# Designing a minibinder against staphylococcal immunodominant antigen B

The target was immunodominant antigen B from Staphylococcus, and the binder was a 65-residue miniprotein.

Target sequence: MNRATKTIVATTVTFGTLFGVGTASGVSAQNSVAHAATTPYYSYHGYAGNDSSFLLNKQFMNGIKYNNVTFNGVKISNTSSGSGATFTKYDQTFNGDKNAKKTNVVQFKVKDQLTVKQLKGAYGSDLKKVRALGNNEAAYEYAPKSPGLSVSFDVNDNKVSEVTIMYGGAGGGG

Starting binder: MKIKLEEVEIKKKYRKKGVKKAIAYADLDNNILYIFEETEDGIQEFNYQFESKKELEKYIEKLEK

Structure prediction before any mutation:
């Protein structure tokens, strides 16, 4: 009986409002609670490459599987900038104009230690090695639906150096 | 449109490693639990869909214990 009930406007909820002022340092989240509420989603706010362990979470994988992933208010979807323009929020680069709320590609560098062993442990047989150039370079991909979202992991010396999340069909990679 | 959400406490023992703050909101009309987790560098936001209100209520009870 001690639970508080809040009525939230369907289009926006700022994360700082939900957690209070202490989250203002890196997050101005748009309300993802109000859209696609009946399907799995995943939304990330802030820097992704400094602590990349979220990539190993099943909730992230579910967001990919259901084509419902957002980074810093920009949703990855079947869309195109048409101009080749890019913009940056935090440490992620997006295709499109800086005011876009949708993109077809998000990319960021990994600065912490994320290994192929960890990826294989989390993704299992759903992780495919899609490129091998010698023993020091490889690419791995998680693409649970076609067409749909995919996650590519660029690897040097068994460590992830860069991640690309994009909308694309099977065999199309990019 | 407006969505009614009940705030749900997540006991510290149910927080993933590295999570500094966590909170959940329950949409009992649609059997959805929304979860927000703050780490040093970012905030993760995701949901769980339940088959029934009873299953959602059972899960909430667990998180609060």
């Amino acid at each position: 009986m001690n639970r508080a009930t809040k009525t939230i406007v369907a289009t926006t909820v700022t994360f700082g409002t939900l957690f209070g002022v202490g989250t203002a340092s890196g997050v101005s989240a748009q309300n993802s609670v109000a859209h696609a509420a009946t399907t799995p989603y995943y939304s990330y706010h802030g820097y992704a490459g400094n602590d990349s362990s979220f990539l190993l979470n099943k909730q992230f994988m579910n967001g990919i599987k259901y084509n419902n992933v957002t980074f810093n208010g920009v949703k990855i979807s079947n869309t195109s900038s048409g101009s080749g323009a890019t913009f940056t929020k935090y440490d992620q680069t997006f295709n499109g104009d800086k005011n876009a709320k949708k993109t077809n590609v998000v990319q960021f560098k990994v600065k912490d230690q994320l290994t192929v062993k960890q990826l294989k442990g989390a993704y299992g047989s759903d992780l495919k090695k899609v490129r091998a150039l010698g023993n020091n370079e490889a690419a791995y991909e998680y693409a649970p639906k076609s067409p749909g979202l995919s996650v590519s992991f660029d690897v040097n010396d068994n460590k992830v150096s860069e991640v690309t999340i994009m909308y694309g069909g099977a065999g199309g990679g990019g | 449109m407006k969505i009614k959400l009940e705030e749900v406490e997540i006991k510290k023992k149910y927080r993933k490693k590295g999570v500094k703050k966590a909170i959940a909101y329950a949409d009992l009309d649609n059997n959805i639990l929304y979860i927000f987790e703050e780490t040093e560098d970012g905030i993760q936001e995701f949901n769980y869909q339940f088959e029934s209100k009873k299953e959602l209520e059972k899960y909430i009870e667990k998180l609060e214990k």

The site spanned several parts of the target. In the starting complex, the binder's first strand ran along target K6 to A10, and its fourth strand paired with target S43 to Y47. Its middle strands faced a helix bearing target F15, L18 and F19.

All structures and outcomes here were computed, and none was tested by experiment. Each design was made from, and compared with, the best one so far, called the reference. Mutations always refer to the binder.

## 1. Q49F

Variant Q49F was predicted to be a severely compromised binder. Binder Q49, on the fourth strand, had only grazed target A37 and T38, yet with phenylalanine no reliable binding arrangement emerged. A rigid ring may not have fitted beside that target loop, though such faint original contacts could not establish the cause.

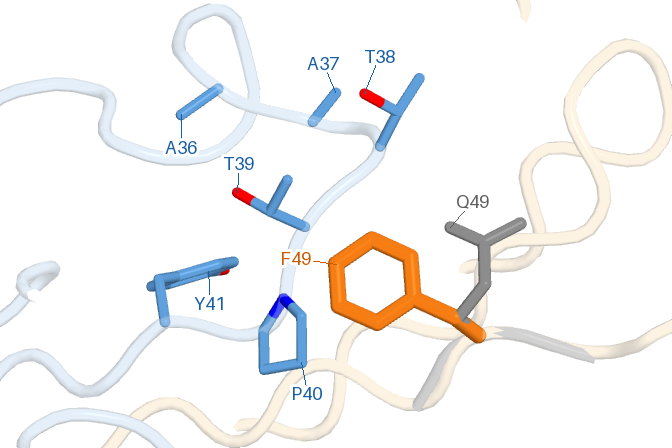
Q49F overlaid on the earlier design's pose near target A37 and T38, with the old side chain gray, the new one orange and target residues blue. These views use one predicted model apiece and draw its polar contacts as dashes; some don't hold up in repeat predictions, and the text doesn't count them.

## 2. F46K

For F46K, the prediction was a large regression from the reference. Binder F46, also on the fourth strand, had rested against target Y42 and Q59, while the lysine variant could not be placed with confidence. Replacing a flat, nonpolar ring with a flexible, charged chain probably removed important support.

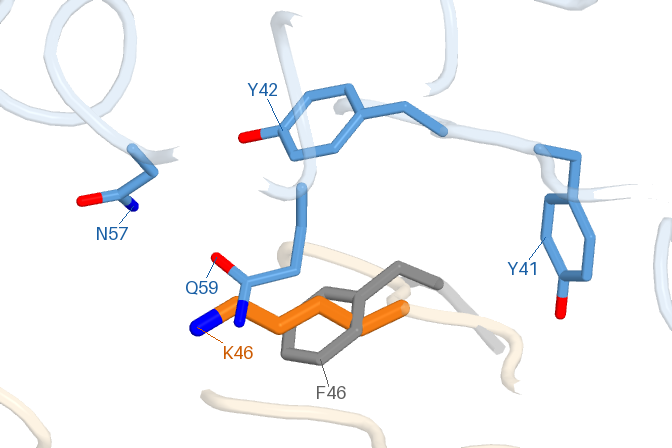
F46K overlaid on the earlier design's pose, with target Y42 and Q59.

## 3. K2M and Q44V

Introducing K2M and Q44V decreased predicted affinity. Near the binder's N-terminus, methionine contacted target V9 where lysine had contacted target T7. On the fourth strand, valine still met target Y42 and Y44, but lost glutamine's hydrogen bonds to target Y42 and N57 and its contact with target F54. Losing the amide was a plausible cause, but neither mutation was tested alone.

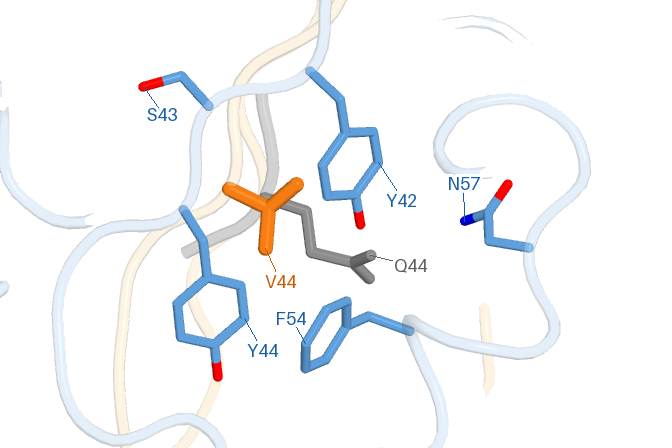
Q44V with target Y42, Y44, F54 and N57.

## 4. K4G

Variant K4G was modelled as roughly equivalent to the reference, which stayed in place. Binder K4, on the first strand, had only brushed target T5, K6 and T7, and glycine made no lasting contact. Other contacts shifted in both directions, so the lysine appeared to contribute little at this stage.

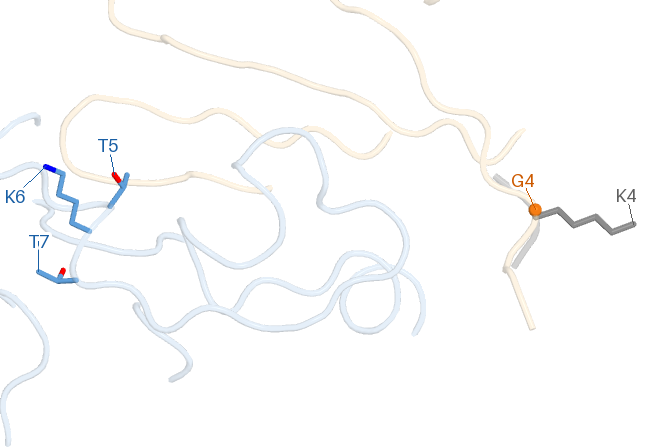
K4G with target T5, K6 and T7.

## 5. I60Y

I60Y gave a predicted regression from the reference. In the binder's helix, tyrosine lay against target R3, which isoleucine had scarcely reached, while binder I32 lost contact with target A37. The contacts did not clearly explain the decline, although the larger ring may have disturbed the binder's own packing.

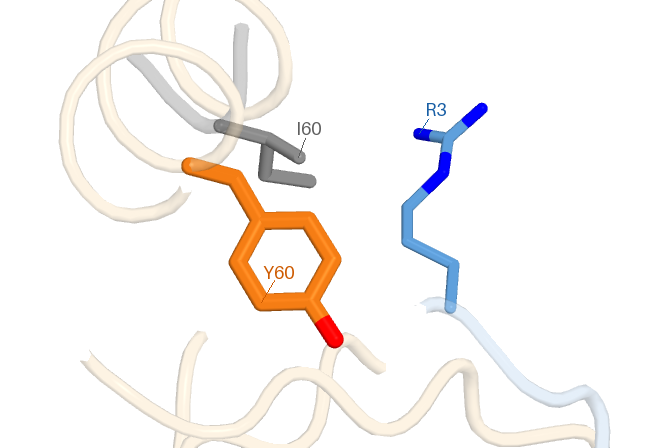
I60Y with target R3.

## 6. D41Y

Introducing D41Y increased predicted affinity, and this design became the reference. In the loop before the binder's fourth strand, tyrosine kept aspartate's backbone hydrogen bond with target Y47 and its contact with target N50, and added contact with target D51. It probably helped both by covering more surface and by removing a negative charge near that acidic residue.

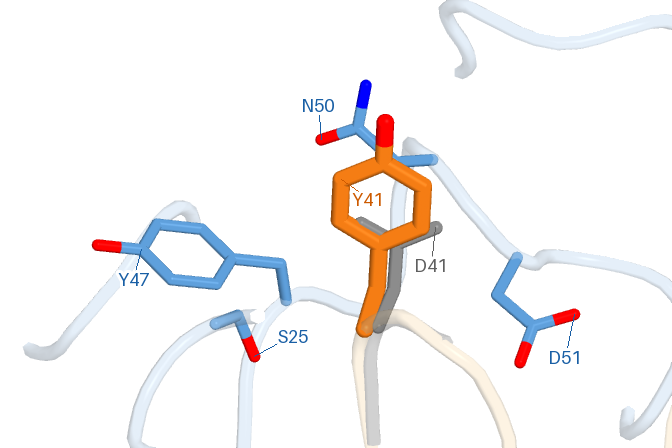
D41Y with target Y47, N50 and D51.

## 7. E7Q

Variant E7Q behaved in the model much like the reference and was not carried forward. Binder E7, on the first strand, had formed a salt bridge with target K6, whereas neutral glutamine only skimmed target R3, A4 and K6. The bridge seemed dispensable, as exposed ion pairs often are when water competes for both charges.

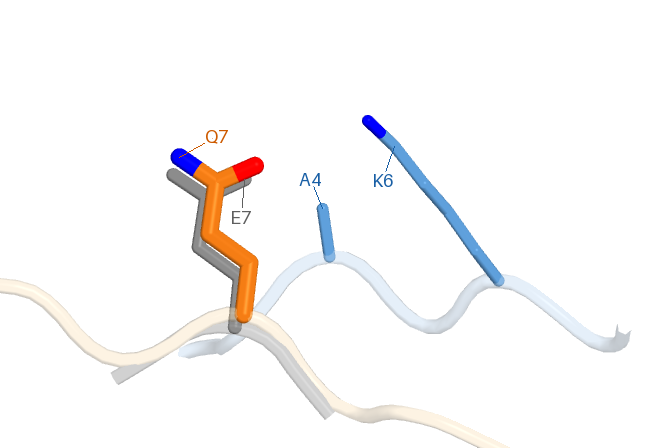
E7Q with target A4 and K6.

## 8. E40L

For E40L, the computed result was a step back from the reference. Binder E40, a loop residue, had made slight contact with target S25, and leucine found no stable partner. The contacts offered little explanation, though a hydrophobic side chain left in solvent could have been unfavorable.

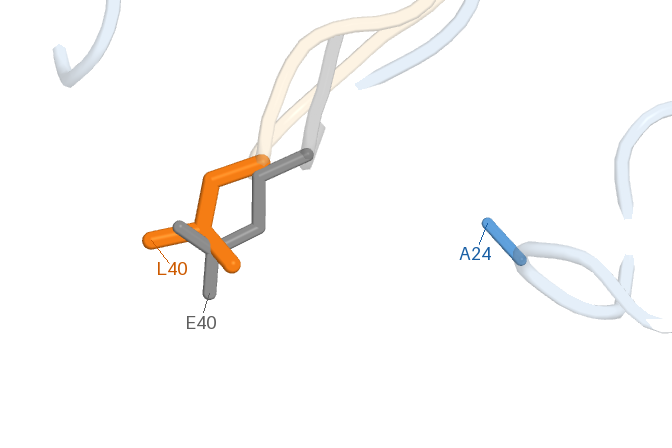
E40L with target A24.

## 9. I3M

Introducing I3M lowered predicted affinity. On the binder's first strand, isoleucine had lightly touched target I8, A10, A34 and H35. Methionine showed a backbone hydrogen bond with target I8 and firmer contact with target A10, while binder E45 lost its packing with target S43. Closer local contact thus did not ensure a better design, and the reason remained unclear.

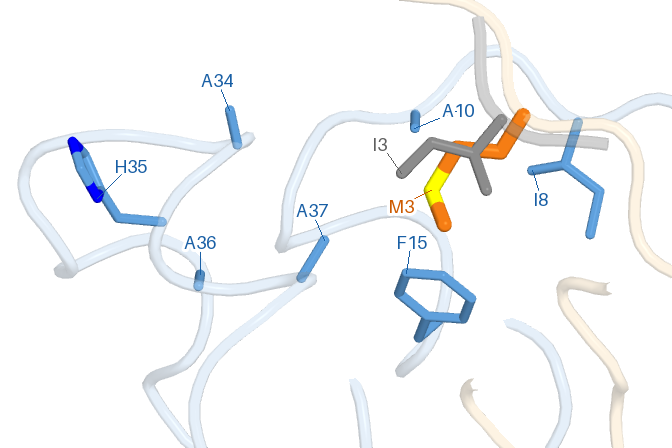
I3M with target I8, A10, A34 and H35.

## 10. F36W and E64L

The variant with F36W and E64L was predicted to be a far weaker binder, and it sat differently on the target. On the third strand, tryptophan lost phenylalanine's contacts with target F15 and F19. In the binder's helix, leucine gave up the salt bridge to target R3 and only grazed target A4. Binder E6 and E7 lost their salt bridges too. An oversized ring, the missing charge or both could have been responsible.

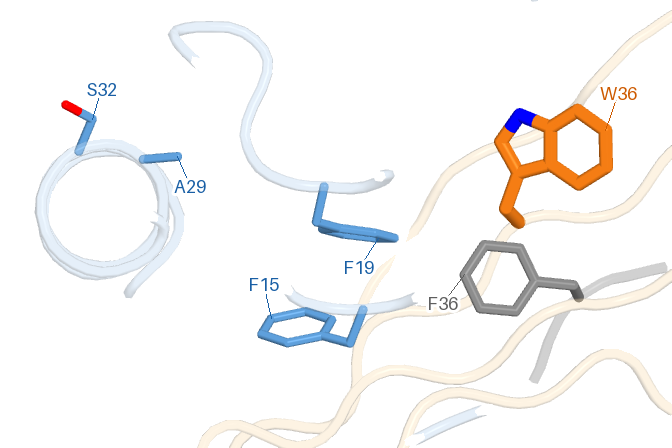
F36W with target F15 and F19.

## 11. M1L and I3Y

For M1L with I3Y, the model showed essentially no change, and the reference stood. Binder positions 1 and 3 made only glancing contacts before and after, around target A10 and, for position 3, target I8 and H35. A ring could apparently be accommodated at position 3, at least alongside M1L.

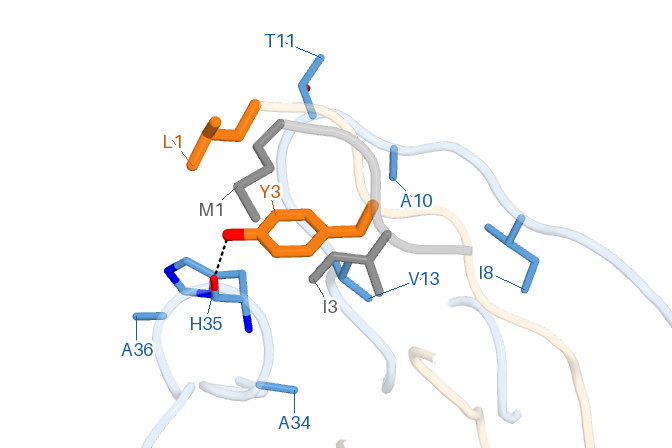
M1L and I3Y with target I8, A10, T11 and H35.

## 12. Y25L

Introducing Y25L raised predicted affinity, giving a new reference that also carried D41Y. On the binder's second strand, tyrosine had leaned on target F15 and L18, whereas leucine met target I8. Binder K2 and K4 gained contacts with target A10 and V9, and binder K21 hydrogen-bonded to the backbone of target L18. The smaller, nonpolar side chain may have let the neighboring strands settle closer to the target.

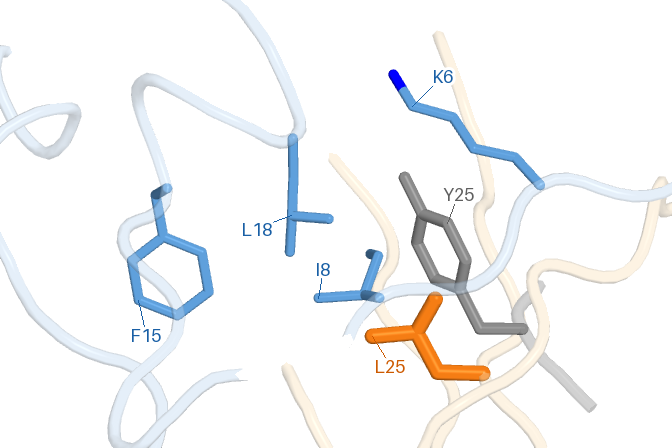
Y25L with target I8, F15 and L18.

## 13. Y48M

Variant Y48M was computed to bind about as well as the reference and was not kept. Binder Y48, on the fourth strand, had lain against target Q59, which methionine hardly reached. This ring therefore seemed less important than that of binder F46, although the two had received very different replacements.

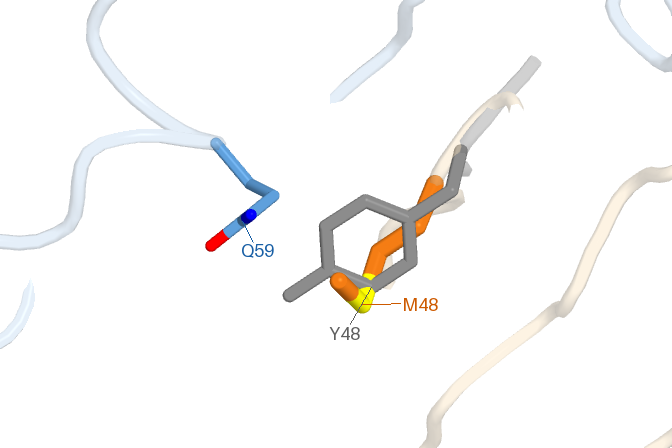
Y48M with target Q59.

## 14. G42S

G42S brought no clear predicted change, so glycine stayed. At the start of the binder's fourth strand, it had sat loosely by target S25, Y44, H45 and G46. Serine nestled against target Y44 and hydrogen-bonded to it and to target D51, but binder E45 lost a hydrogen bond to target H45 and binder I43 lost contact with target V27. Gains and losses may have cancelled.

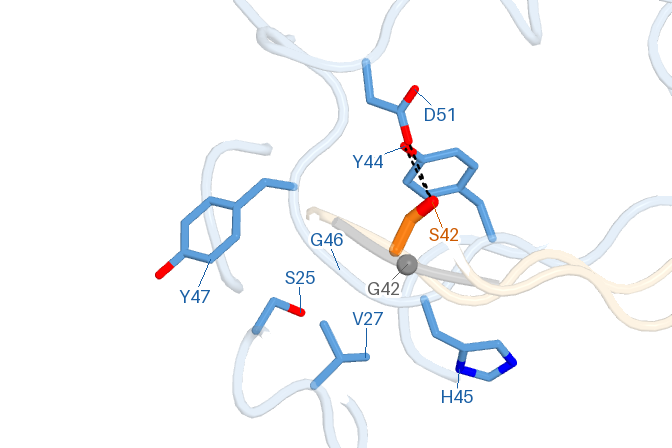
G42S with target Y44, H45 and D51.

## 15. F36Q

Introducing F36Q weakened predicted binding. On the binder's third strand, phenylalanine had contacted target F15, L18, F19 and S32, while glutamine retained only target F15 and F19. Binder K2 and K4 also lost contacts. A polar amide was probably a poor match for this hydrophobic patch. Together with design 10, this suggested that both size and nonpolar character mattered here.

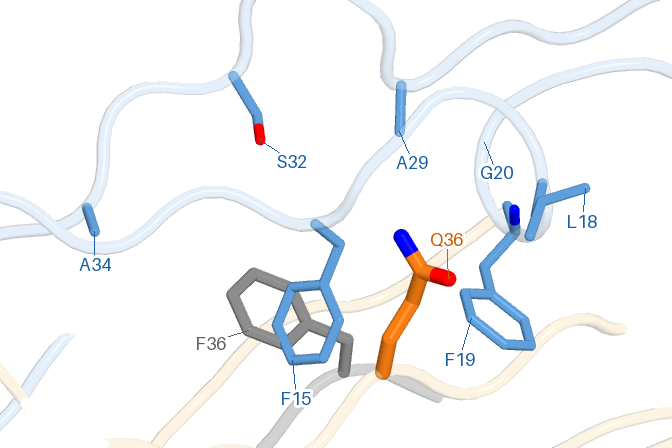
F36Q with target F15, L18, F19 and S32.

## 16. G42D

Variant G42D was predicted to be a badly compromised binder. Like serine, aspartate contacted and hydrogen-bonded to target Y44, which glycine had only brushed. However, it put a negative charge near target D51, and binder T39 lost its packing with that residue. Since neutral serine had been tolerated, repulsion was the likeliest explanation.

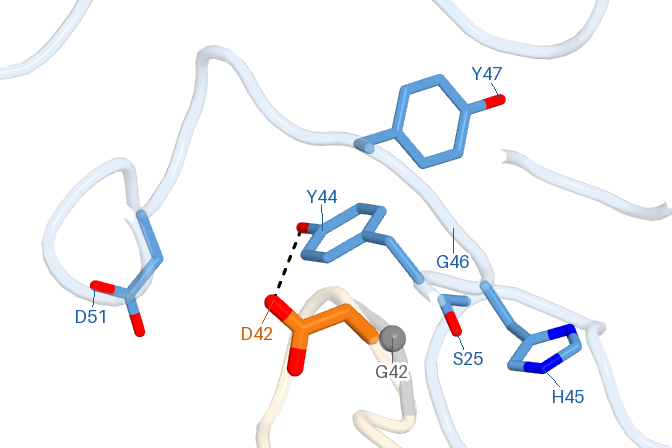
G42D with target Y44 and D51.

## 17. I3W and N47M

For I3W with N47M, the prediction fell far below the reference. Tryptophan at binder position 3 contacted target A10 and V33, but lost isoleucine's backbone hydrogen bond with target A10 and its contact with target H35. On the fourth strand, methionine lay along target A37, T39, P40 and Y41, but could not replace asparagine's hydrogen bonds to the backbone of target T39 and Y41. Either loss could have caused the drop.

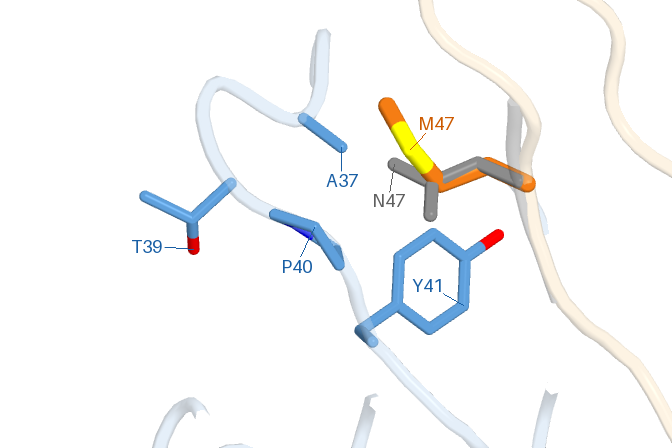
N47M with target T39, P40 and Y41.

## 18. E7K and T39R

Introducing E7K and T39R increased predicted affinity, and both were carried forward. On the binder's first strand, lysine kept the backbone hydrogen bond with target K6 but lost glutamate's packing against it. At binder loop position 39, threonine had hydrogen-bonded to target D51, whereas arginine formed a salt bridge with it and a hydrogen bond to target S53. These contacts made arginine the more plausible contributor, although the mutations were not separated.

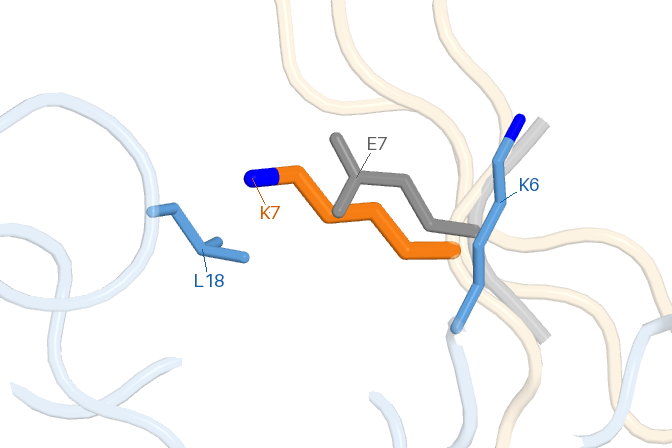
E7K with target K6 and L18.

## What the target wants from a binder

Design 18 was the best overall, combining E7K, Y25L, T39R and D41Y. It was predicted to be far better than the starting binder, with a confidently modelled interface.

Final binder: MKIKLEKVEIKKKYRKKGVKKAIALADLDNNILYIFEEREYGIQEFNYQFESKKELEKYIEKLEK

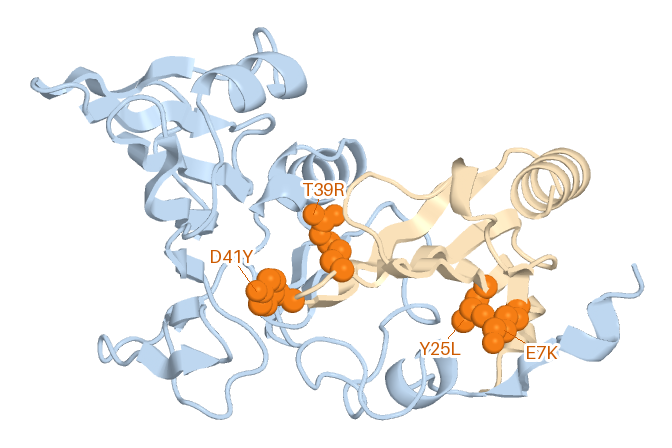
The whole final complex, with the target pale blue, the binder pale orange and side chains that differ from the start as orange spheres.

The predictions favored a binder paired by its backbone to two target strands, with a hydrophobic patch between them. That patch preferred phenylalanine at binder position 36, against target F15, L18 and F19, and leucine over tyrosine at position 25. On the fourth strand, the predictions supported keeping binder F46 against target Y42 and Q59. They also pointed to keeping the hydrogen-bonding amides of binder Q44 and N47 and the salt-bridging E64, though these were changed only in pairs.

Near target D51, the predictions favored neutral or positive side chains on the binder: tyrosine at position 41, glycine or serine at 42, and probably arginine at 39. Binder positions 4, 7 and 48 tolerated the replacements tried. The changes to avoid, by prediction, were negative charge beside target D51, glutamine at binder position 36, lysine at 46, aromatic rings at 49 and 60, leucine at 40 and methionine at 3.